Q: Which surface does this nanobody cover on its target, the ATP-dependent sacrificial sulfur transferase LarE from Geobacteraceae?

The target sequence, possibly a single domain, is: MLCSPAYQHLQLLLQERAPLAVAFSGGVDSTLLLKVASDTLGSNCCAVTVDAPYHFRQELADAARFAKQLGVRHLIIPFDPHAVPGLLHNPPNRCYLCKKALLSLCLTTLASCSRSLAPGPWTLADGSTLDDQTAHRPGRKALQELEVRSLLAEAGFTKAAIRTLSKELGLATWDKPAQSCLLTRFPHEYPVTPLELERVERSEAALKQLGFTLVRVRSLGNLARIETDNGERARALLPAIEAACRTAGFEQIELDPVGYRCGSMDQN

The starting nanobody is: QVQLVESGGGLVQAGGSLRLSCAASGFPVSSRKMAWYRQAPGKEREWVAAIYRSGDETKYADSVKGRFTISRDNAKNTVYLQMNSLKPEDTAVYYCYVPMRENYWGQGTQVTVSA

This is the structural model for those sequences.
Amino acid sequence: MLCSPAYQHLQLLLQERAPLAVAFSGGVDSTLLLKVASDTLGSNCCAVTVDAPYHFRQELADAARFAKQLGVRHLIIPFDPHAVPGLLHNPPNRCYLCKKALLSLCLTTLASCSRSLAPGPWTLADGSTLDDQTAHRPGRKALQELEVRSLLAEAGFTKAAIRTLSKELGLATWDKPAQSCLLTRFPHEYPVTPLELERVERSEAALKQLGFTLVRVRSLGNLARIETDNGERARALLPAIEAACRTAGFEQIELDPVGYRCGSMDQN
Amino acid sequence: QVQLVESGGGLVQAGGSLRLSCAASGFPVSSRKMAWYRQAPGKEREWVAAIYRSGDETKYADSVKGRFTISRDNAKNTVYLQMNSLKPEDTAVYYCYVPMRENYWGQGTQVTVSA
């Protein structure tokens, strides 16, 4: 509701922190934050997206399209993960390492571009929700160290409230499933190569073409383990799933009997 | 209707002090981040200090830390910049600023620090 205490509180927080940059992924949370920031701050907000090779190409394209539709200036920053020693070996603390590197790059870029943007200093905000803060996320330490603001959480927005308001505002992202990066498809301590990232991305794209909306291809060497929220359809389409993953370069394919679960490759 | 008016600038010798005032109208100074910027001849406008909605949170550019203090008086709807230990490189036009849906600036007040 546009008149809710949480919405009004968010507007006050945005006004206090102008000019404001949103760490923008094109997901439901960051899109709502960017929309409200744009409505509240006009030209005193921008979107910042880091383009890493382990991000999905379609997600980057969607982020650019959404920022354009909202009329918000959008900075896209290329990231070389080799600048962070060990990141592509998928260490247990990869989420912290990644988040710190990406957000630091955002902050450095904003500082160097301030003459072409509104007068700084800029505040950087991410799309973390109240639910994220209670769930104890590994990347939250990076946010604290870099003083990145989680304004949706500070205003008391839950994921459910975000989806409801997004629908009321006509945002296409309101029912979009969460999408984590390609590194989450690999075991910890596994040295991930560019070809393996592409293999996973091609496989997931092909499975989405078969009608799966929430699907993950977990890469275990030559084995693709498929997680989806629609196991009945997956069993019915198993030959097509196997063909798609083999075309992408996997040798063996199996359906995970438990189905989709967040963080299945993390700390299990 | 949003208006910012600076005052208190002038000529001062190095090592001296000045207090700048920014009288605001059209909004409560306690409801927004407010800042001071300055622009020296031939240079870009640069940030000097900021005071946030809570009033307890202040930030300063490295070049002025320990010498300048930003504060506000909510009853007078006024933001201040106390400038101590002034140096010739502090010579500039000083501007009060509030970022809202639009950027609002005062007219500026000249500070000149003689050697």

A: It covers a patch of helices and loops: the target's stretch from Gln15 to Pro19, the region from Asp39 to Asn44, and a loop containing Pro119, Gly120 and Pro121. Numbering is sequential along each chain, with no antibody scheme. All structures and binding changes here are computed from modelled interfaces, not measured. Each variant is compared with the parent, the best design so far.

Q: What does p.Arg53His do in the binder's CDR2?

A: It is predicted to be harmless, and the parent stays. Arg53 lies against the target's Glu16, forming a salt bridge and a backbone hydrogen bond. Histidine keeps the packing and backbone bond and replaces the salt bridge with a hydrogen bond, which apparently suffices.

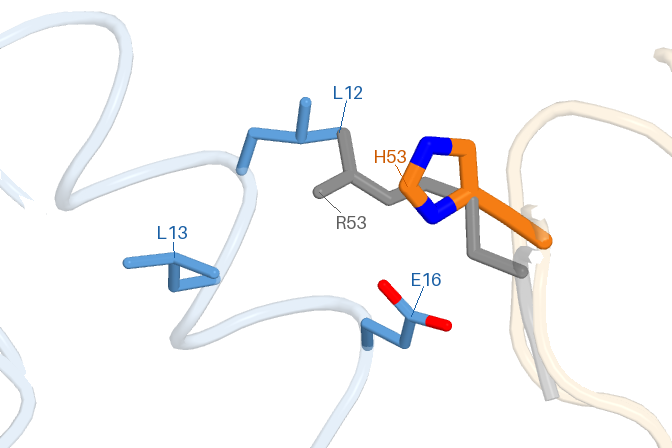
The p.Arg53His site near the target's Leu12, Leu13 and Glu16, with the old side chain gray, the new one orange and target residues blue. Throughout, dashed lines are the polar contacts of just the one model drawn; the text goes by what most predictions agree on, which may be fewer bonds.

Q: And p.Tyr97Asp, in CDR3?

A: The variant ranks level with the parent and is not kept. Tyr97 only grazes the target's Asn44 and Pro119, and aspartate makes no lasting contact, so there is probably little to lose.

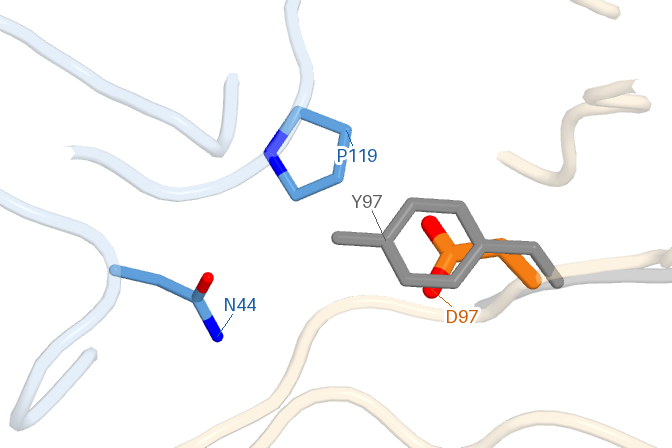
The p.Tyr97Asp site with the target's Asn44 and Pro119.

Q: How does p.Tyr52Asp fare in CDR2?

A: It is predicted to diminish binding. The binder's Tyr52 rests against the target's Glu16 and Arg17, while aspartate holds on to neither. The binder also loses hydrogen bonds from Arg32 to Gln15 and from Lys33 to the Ala18 backbone. The ring's broad surface is probably what is missed.

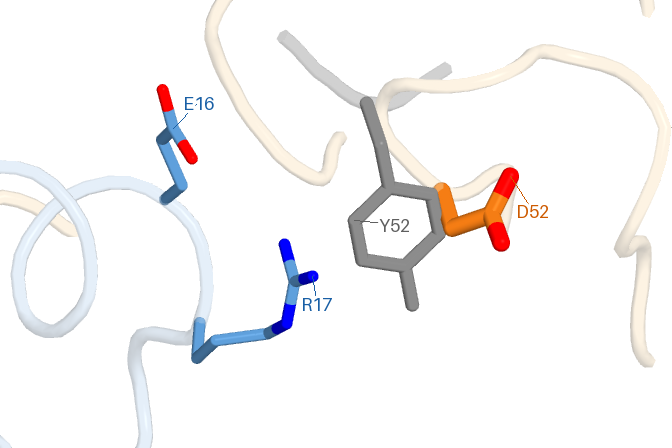
The p.Tyr52Asp site with the target's Glu16 and Arg17.

Q: What about p.Asn103Val, in CDR3?

A: It ranks far lower. The binder's Asn103 hydrogen-bonds to the target's Asn44, which a valine side chain cannot do. Losing that polar partner may be the cause, but the variant has no reliably modelled position on the target, so its contacts cannot be read.

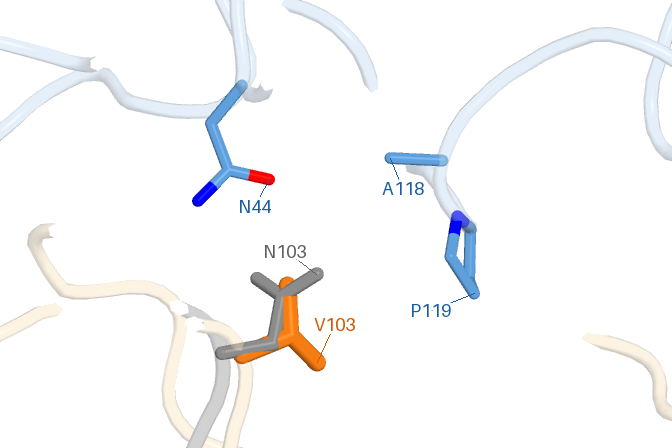
The p.Asn103Val site with the target's Asn44, Ala118 and Pro119.

Q: What happens with p.Ser31Lys in CDR1?

A: Predicted binding is essentially unchanged, so serine stays. Neither side chain keeps in touch with the target. The neighboring Arg32 loses its hydrogen bond to the target's Gln15 at no evident cost.

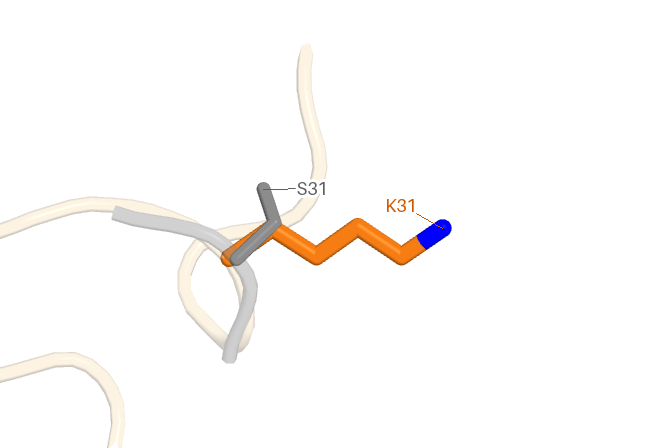
The p.Ser31Lys site, with no target residue near enough to be drawn.

Q: What does p.Arg53Tyr do?

A: This mutation is predicted to be harmful. Tyrosine still leans on the target's Glu16, but the salt bridge and backbone hydrogen bond go, and the binder's Ser54 takes up a backbone bond instead. Unlike histidine, tyrosine makes no polar contact with the glutamate here, which may explain the difference.

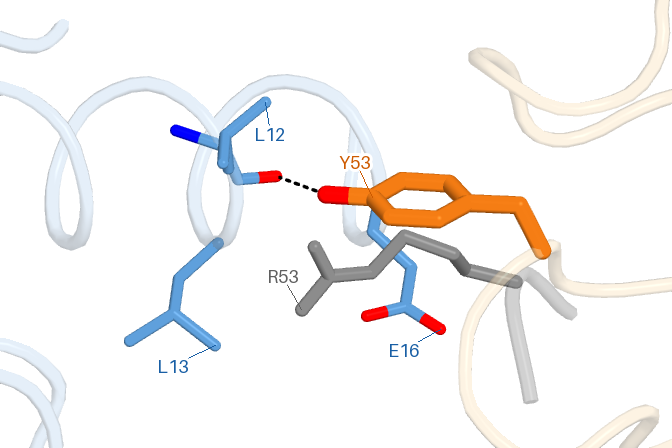
The p.Arg53Tyr site with the target's Leu12, Leu13 and Glu16.

Q: And p.Met100Trp, in CDR3?

A: It is predicted to destabilize the complex. Both residues hydrogen-bond to the target's Asn44 through their backbone, so the large ring adds no contact, while the binder's Arg32 stops packing against Gln15. The bulk may be awkward for this loop.

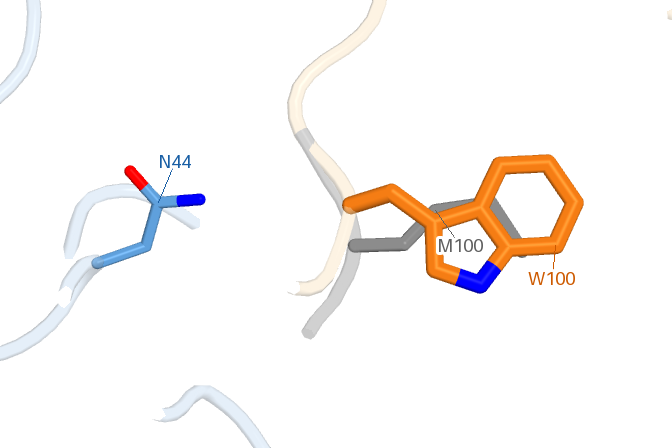
The p.Met100Trp site with the target's Asn44.

Q: How does p.Pro99Ile, next door, compare?

A: It is predicted to boost binding, and this variant becomes the parent. Pro99 sits against the target's Ala18 and Pro19; isoleucine keeps that nonpolar contact and also reaches Asn44. The binder's Arg101 gains a backbone hydrogen bond to Asn44 and Tyr37 settles against Gly120, though Lys33 loses its bond to the Pro121 backbone. Longer reach and a backbone freed from proline's ring could both contribute.

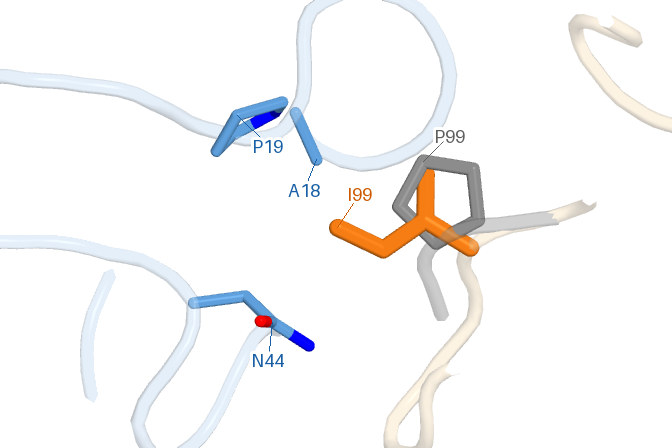
The p.Pro99Ile site with the target's Ala18, Pro19 and Asn44.

Q: On that parent, what does p.Tyr52Asn do?

A: It ranks lower. Asparagine touches and hydrogen-bonds to the target's Glu16, but gives up the tyrosine's contact with Arg17. A new salt bridge from the binder's Glu44 to the target's Arg115 does not rescue it. As with aspartate, a small polar group seems a poor substitute for the ring.

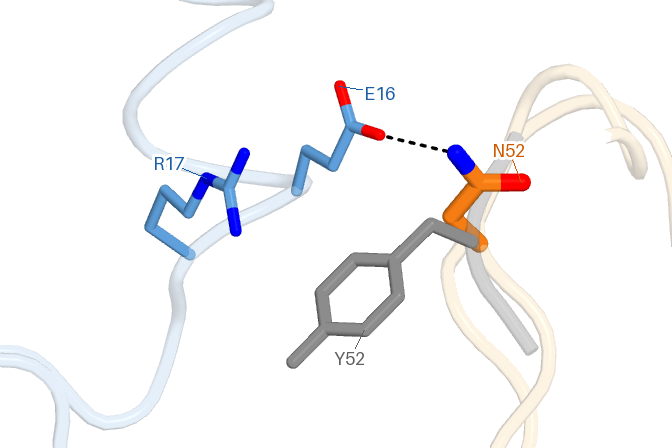
The p.Tyr52Asn site with the target's Glu16 and Arg17.

Q: What about p.Arg53Ile?

A: It is predicted to diminish binding sharply. Isoleucine retains the packing and backbone hydrogen bond with the target's Glu16, and arginine shows no salt bridge in this parent's model, so the contacts hardly explain the drop. A nonpolar side chain may simply be an unfavorable neighbor for a carboxylate.

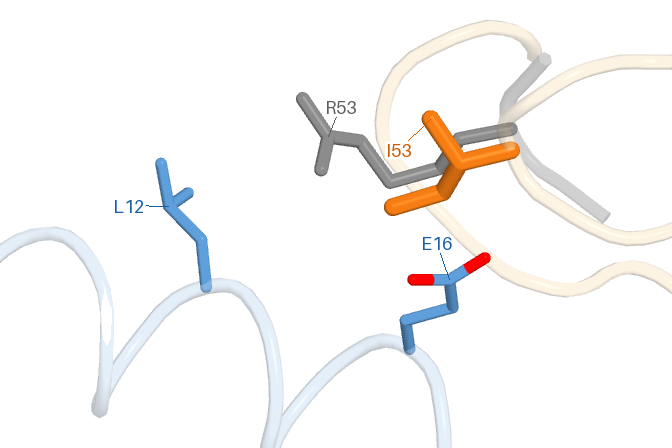
The p.Arg53Ile site with the target's Leu12 and Glu16.

Q: How does p.Asn103Ser fare?

A: It is predicted to be neutral, and asparagine stays. The hydrogen bond to the target's Asn44 fades to a glancing contact, while the binder's Glu44 gains a salt bridge with Arg115. Since serine is tolerated where valine is not, being small and polar may matter more than that particular bond.

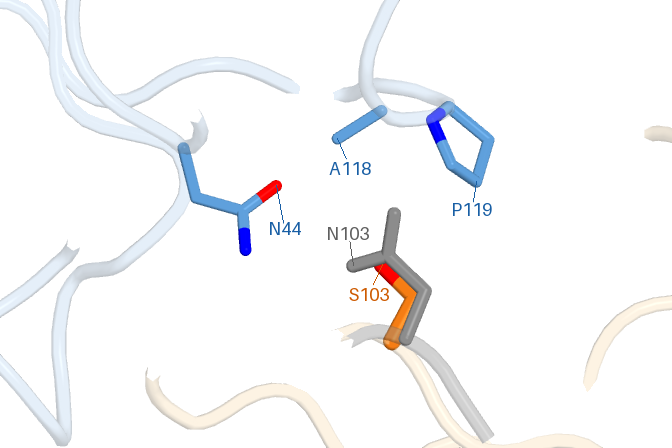
The p.Asn103Ser site with the target's Asn44, Ala118 and Pro119.

Q: And p.Met100Gly?

A: The variant ranks higher and is the new parent. Met100 only brushes the target's Asn44 in the outgoing parent, whereas glycine makes a backbone hydrogen bond to it. The binder's Arg101 now nestles against Gly42, and Lys33 bonds to the Glu16 backbone. Together with the tryptophan result, this suggests that less bulk lets the loop sit better.

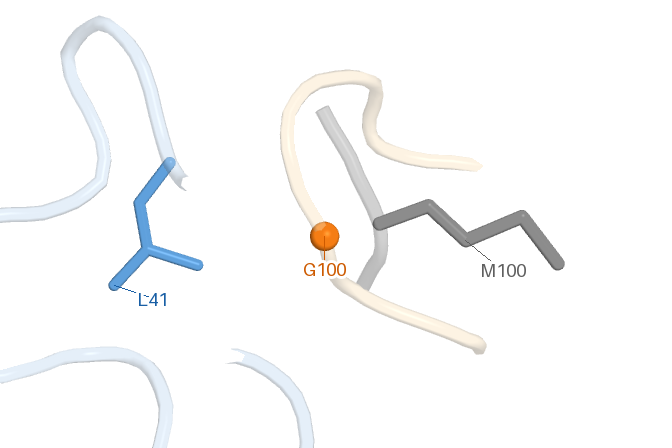
The p.Met100Gly site with the target's Leu41.

Q: What happens with p.Tyr52Gln?

A: It is predicted to destabilize the complex greatly. Tyrosine spans the target's Glu16 and Arg17, while the glutamine variant's placement is too uncertain to assign contacts. Like aspartate and asparagine, glutamine lacks the flat aromatic face that this spot appears to favor.

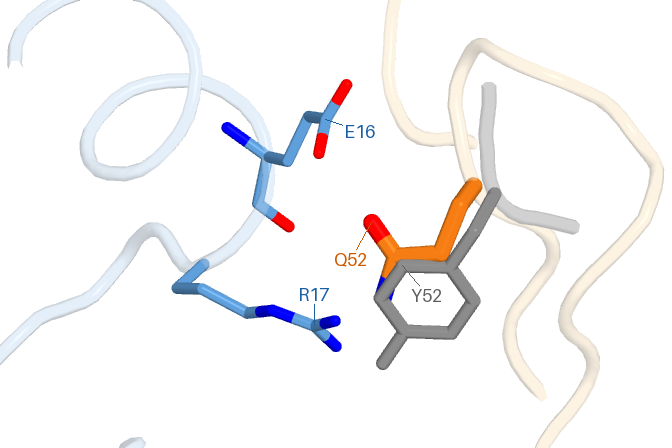
The p.Tyr52Gln site with the target's Glu16 and Arg17.

Q: What does p.Arg53Ile do on the current parent?

A: Again it ranks far lower. Here arginine does form the salt bridge with the target's Glu16, and isoleucine forfeits it while keeping the packing and backbone bond. The binder's Lys33 also loses its bond to the Glu16 backbone. This fits a preference for a polar partner beside the glutamate.

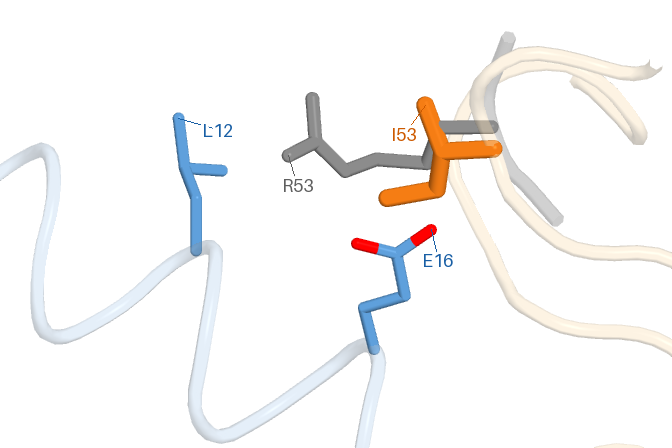
The p.Arg53Ile site with the target's Leu12 and Glu16.

Q: What about p.Lys33Trp, in CDR1?

A: It is predicted to be very harmful. The binder's Lys33 lies along the target's Glu16 and hydrogen-bonds to the backbone of Glu16 and Ala18. No dependable arrangement emerges with tryptophan. Plausibly, its rigid ring cannot replace a slender chain that delivers an amino group to backbone carbonyls.

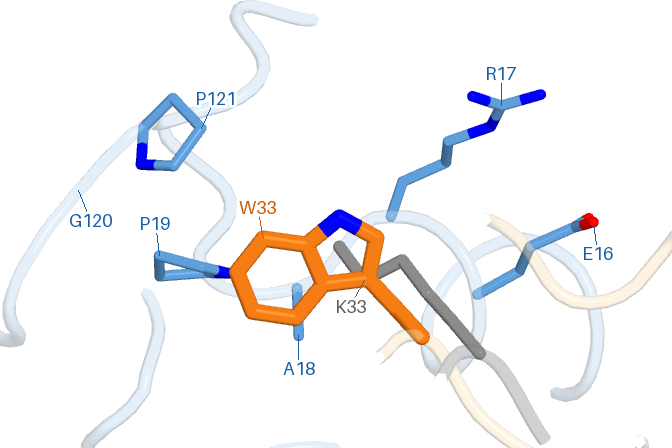
The p.Lys33Trp site with the target's Glu16 to Pro19, Gly120 and Pro121.

Q: And p.Gly100Ser?

A: It ranks about even with the parent, so glycine remains. Serine preserves the backbone hydrogen bond to the target's Asn44. The position seems to need a small residue, though not strictly glycine.

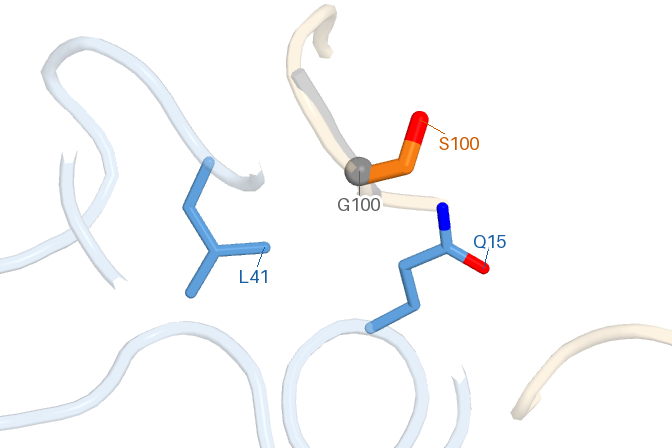
The p.Gly100Ser site with the target's Gln15 and Leu41.

Q: How does p.Asn103Ser fare with Gly100 in place?

A: This time it is predicted to be helpful, and it is carried forward. Serine keeps the hydrogen bond that asparagine makes to the target's Asn44. The binder's Arg32 regains contact with Gln15, while Lys33 loses its bond to the Glu16 backbone and Arg101 leaves Gly42. These exchanges do not clearly explain the gain. The earlier neutral result has Met100 in the loop, so glycine may let serine sit better.

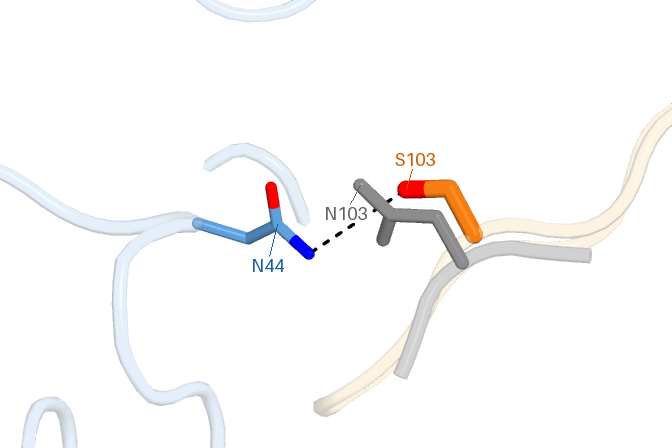
The p.Asn103Ser site with the target's Asn44.

Q: Which design is best overall?

A: The one carrying p.Pro99Ile/p.Met100Gly/p.Asn103Ser, all in CDR3. It ranks far higher than the start, with a confidently predicted interface.

Its sequence is: QVQLVESGGGLVQAGGSLRLSCAASGFPVSSRKMAWYRQAPGKEREWVAAIYRSGDETKYADSVKGRFTISRDNAKNTVYLQMNSLKPEDTAVYYCYVIGRESYWGQGTQVTVSA

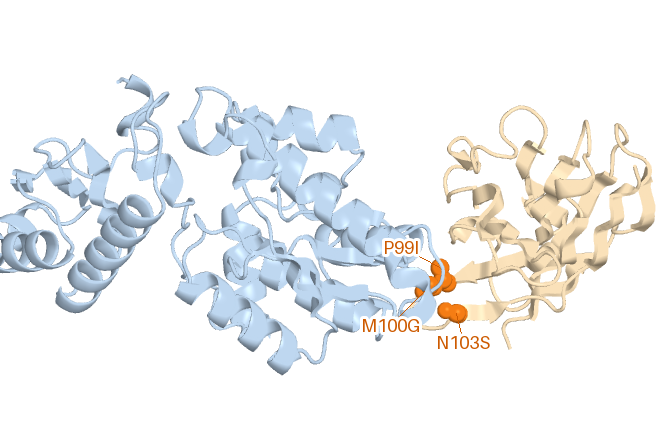
The whole final complex, with the target pale blue, the binder pale orange and the side chains that differ from the start as orange spheres.

Q: What does this target want from a binder?

A: Around the target's Glu16, Arg17 and Ala18, the predictions favor keeping the binder's Tyr52 for its broad ring and Lys33 for its reach to the backbone. Position 53 needs a polar partner for Glu16, either arginine or histidine.

In CDR3, they favor nonpolar isoleucine at 99 against the target's Ala18 and Pro19, glycine or serine at 100, and a small polar residue at 103, preferably serine alongside Gly100. These positions, with Arg101, surround the target's Asn44. The framework's Tyr37, Trp47 and Trp105 cover the target's Pro119 to Pro121 loop, although no variant tests them.

The predictions argue against aspartate, asparagine or glutamine at binder position 52, isoleucine or tyrosine at 53, tryptophan at 33 or 100, and valine at 103. Positions 31 and 97 make little or no contact, and the changes tried there offer no predicted gain.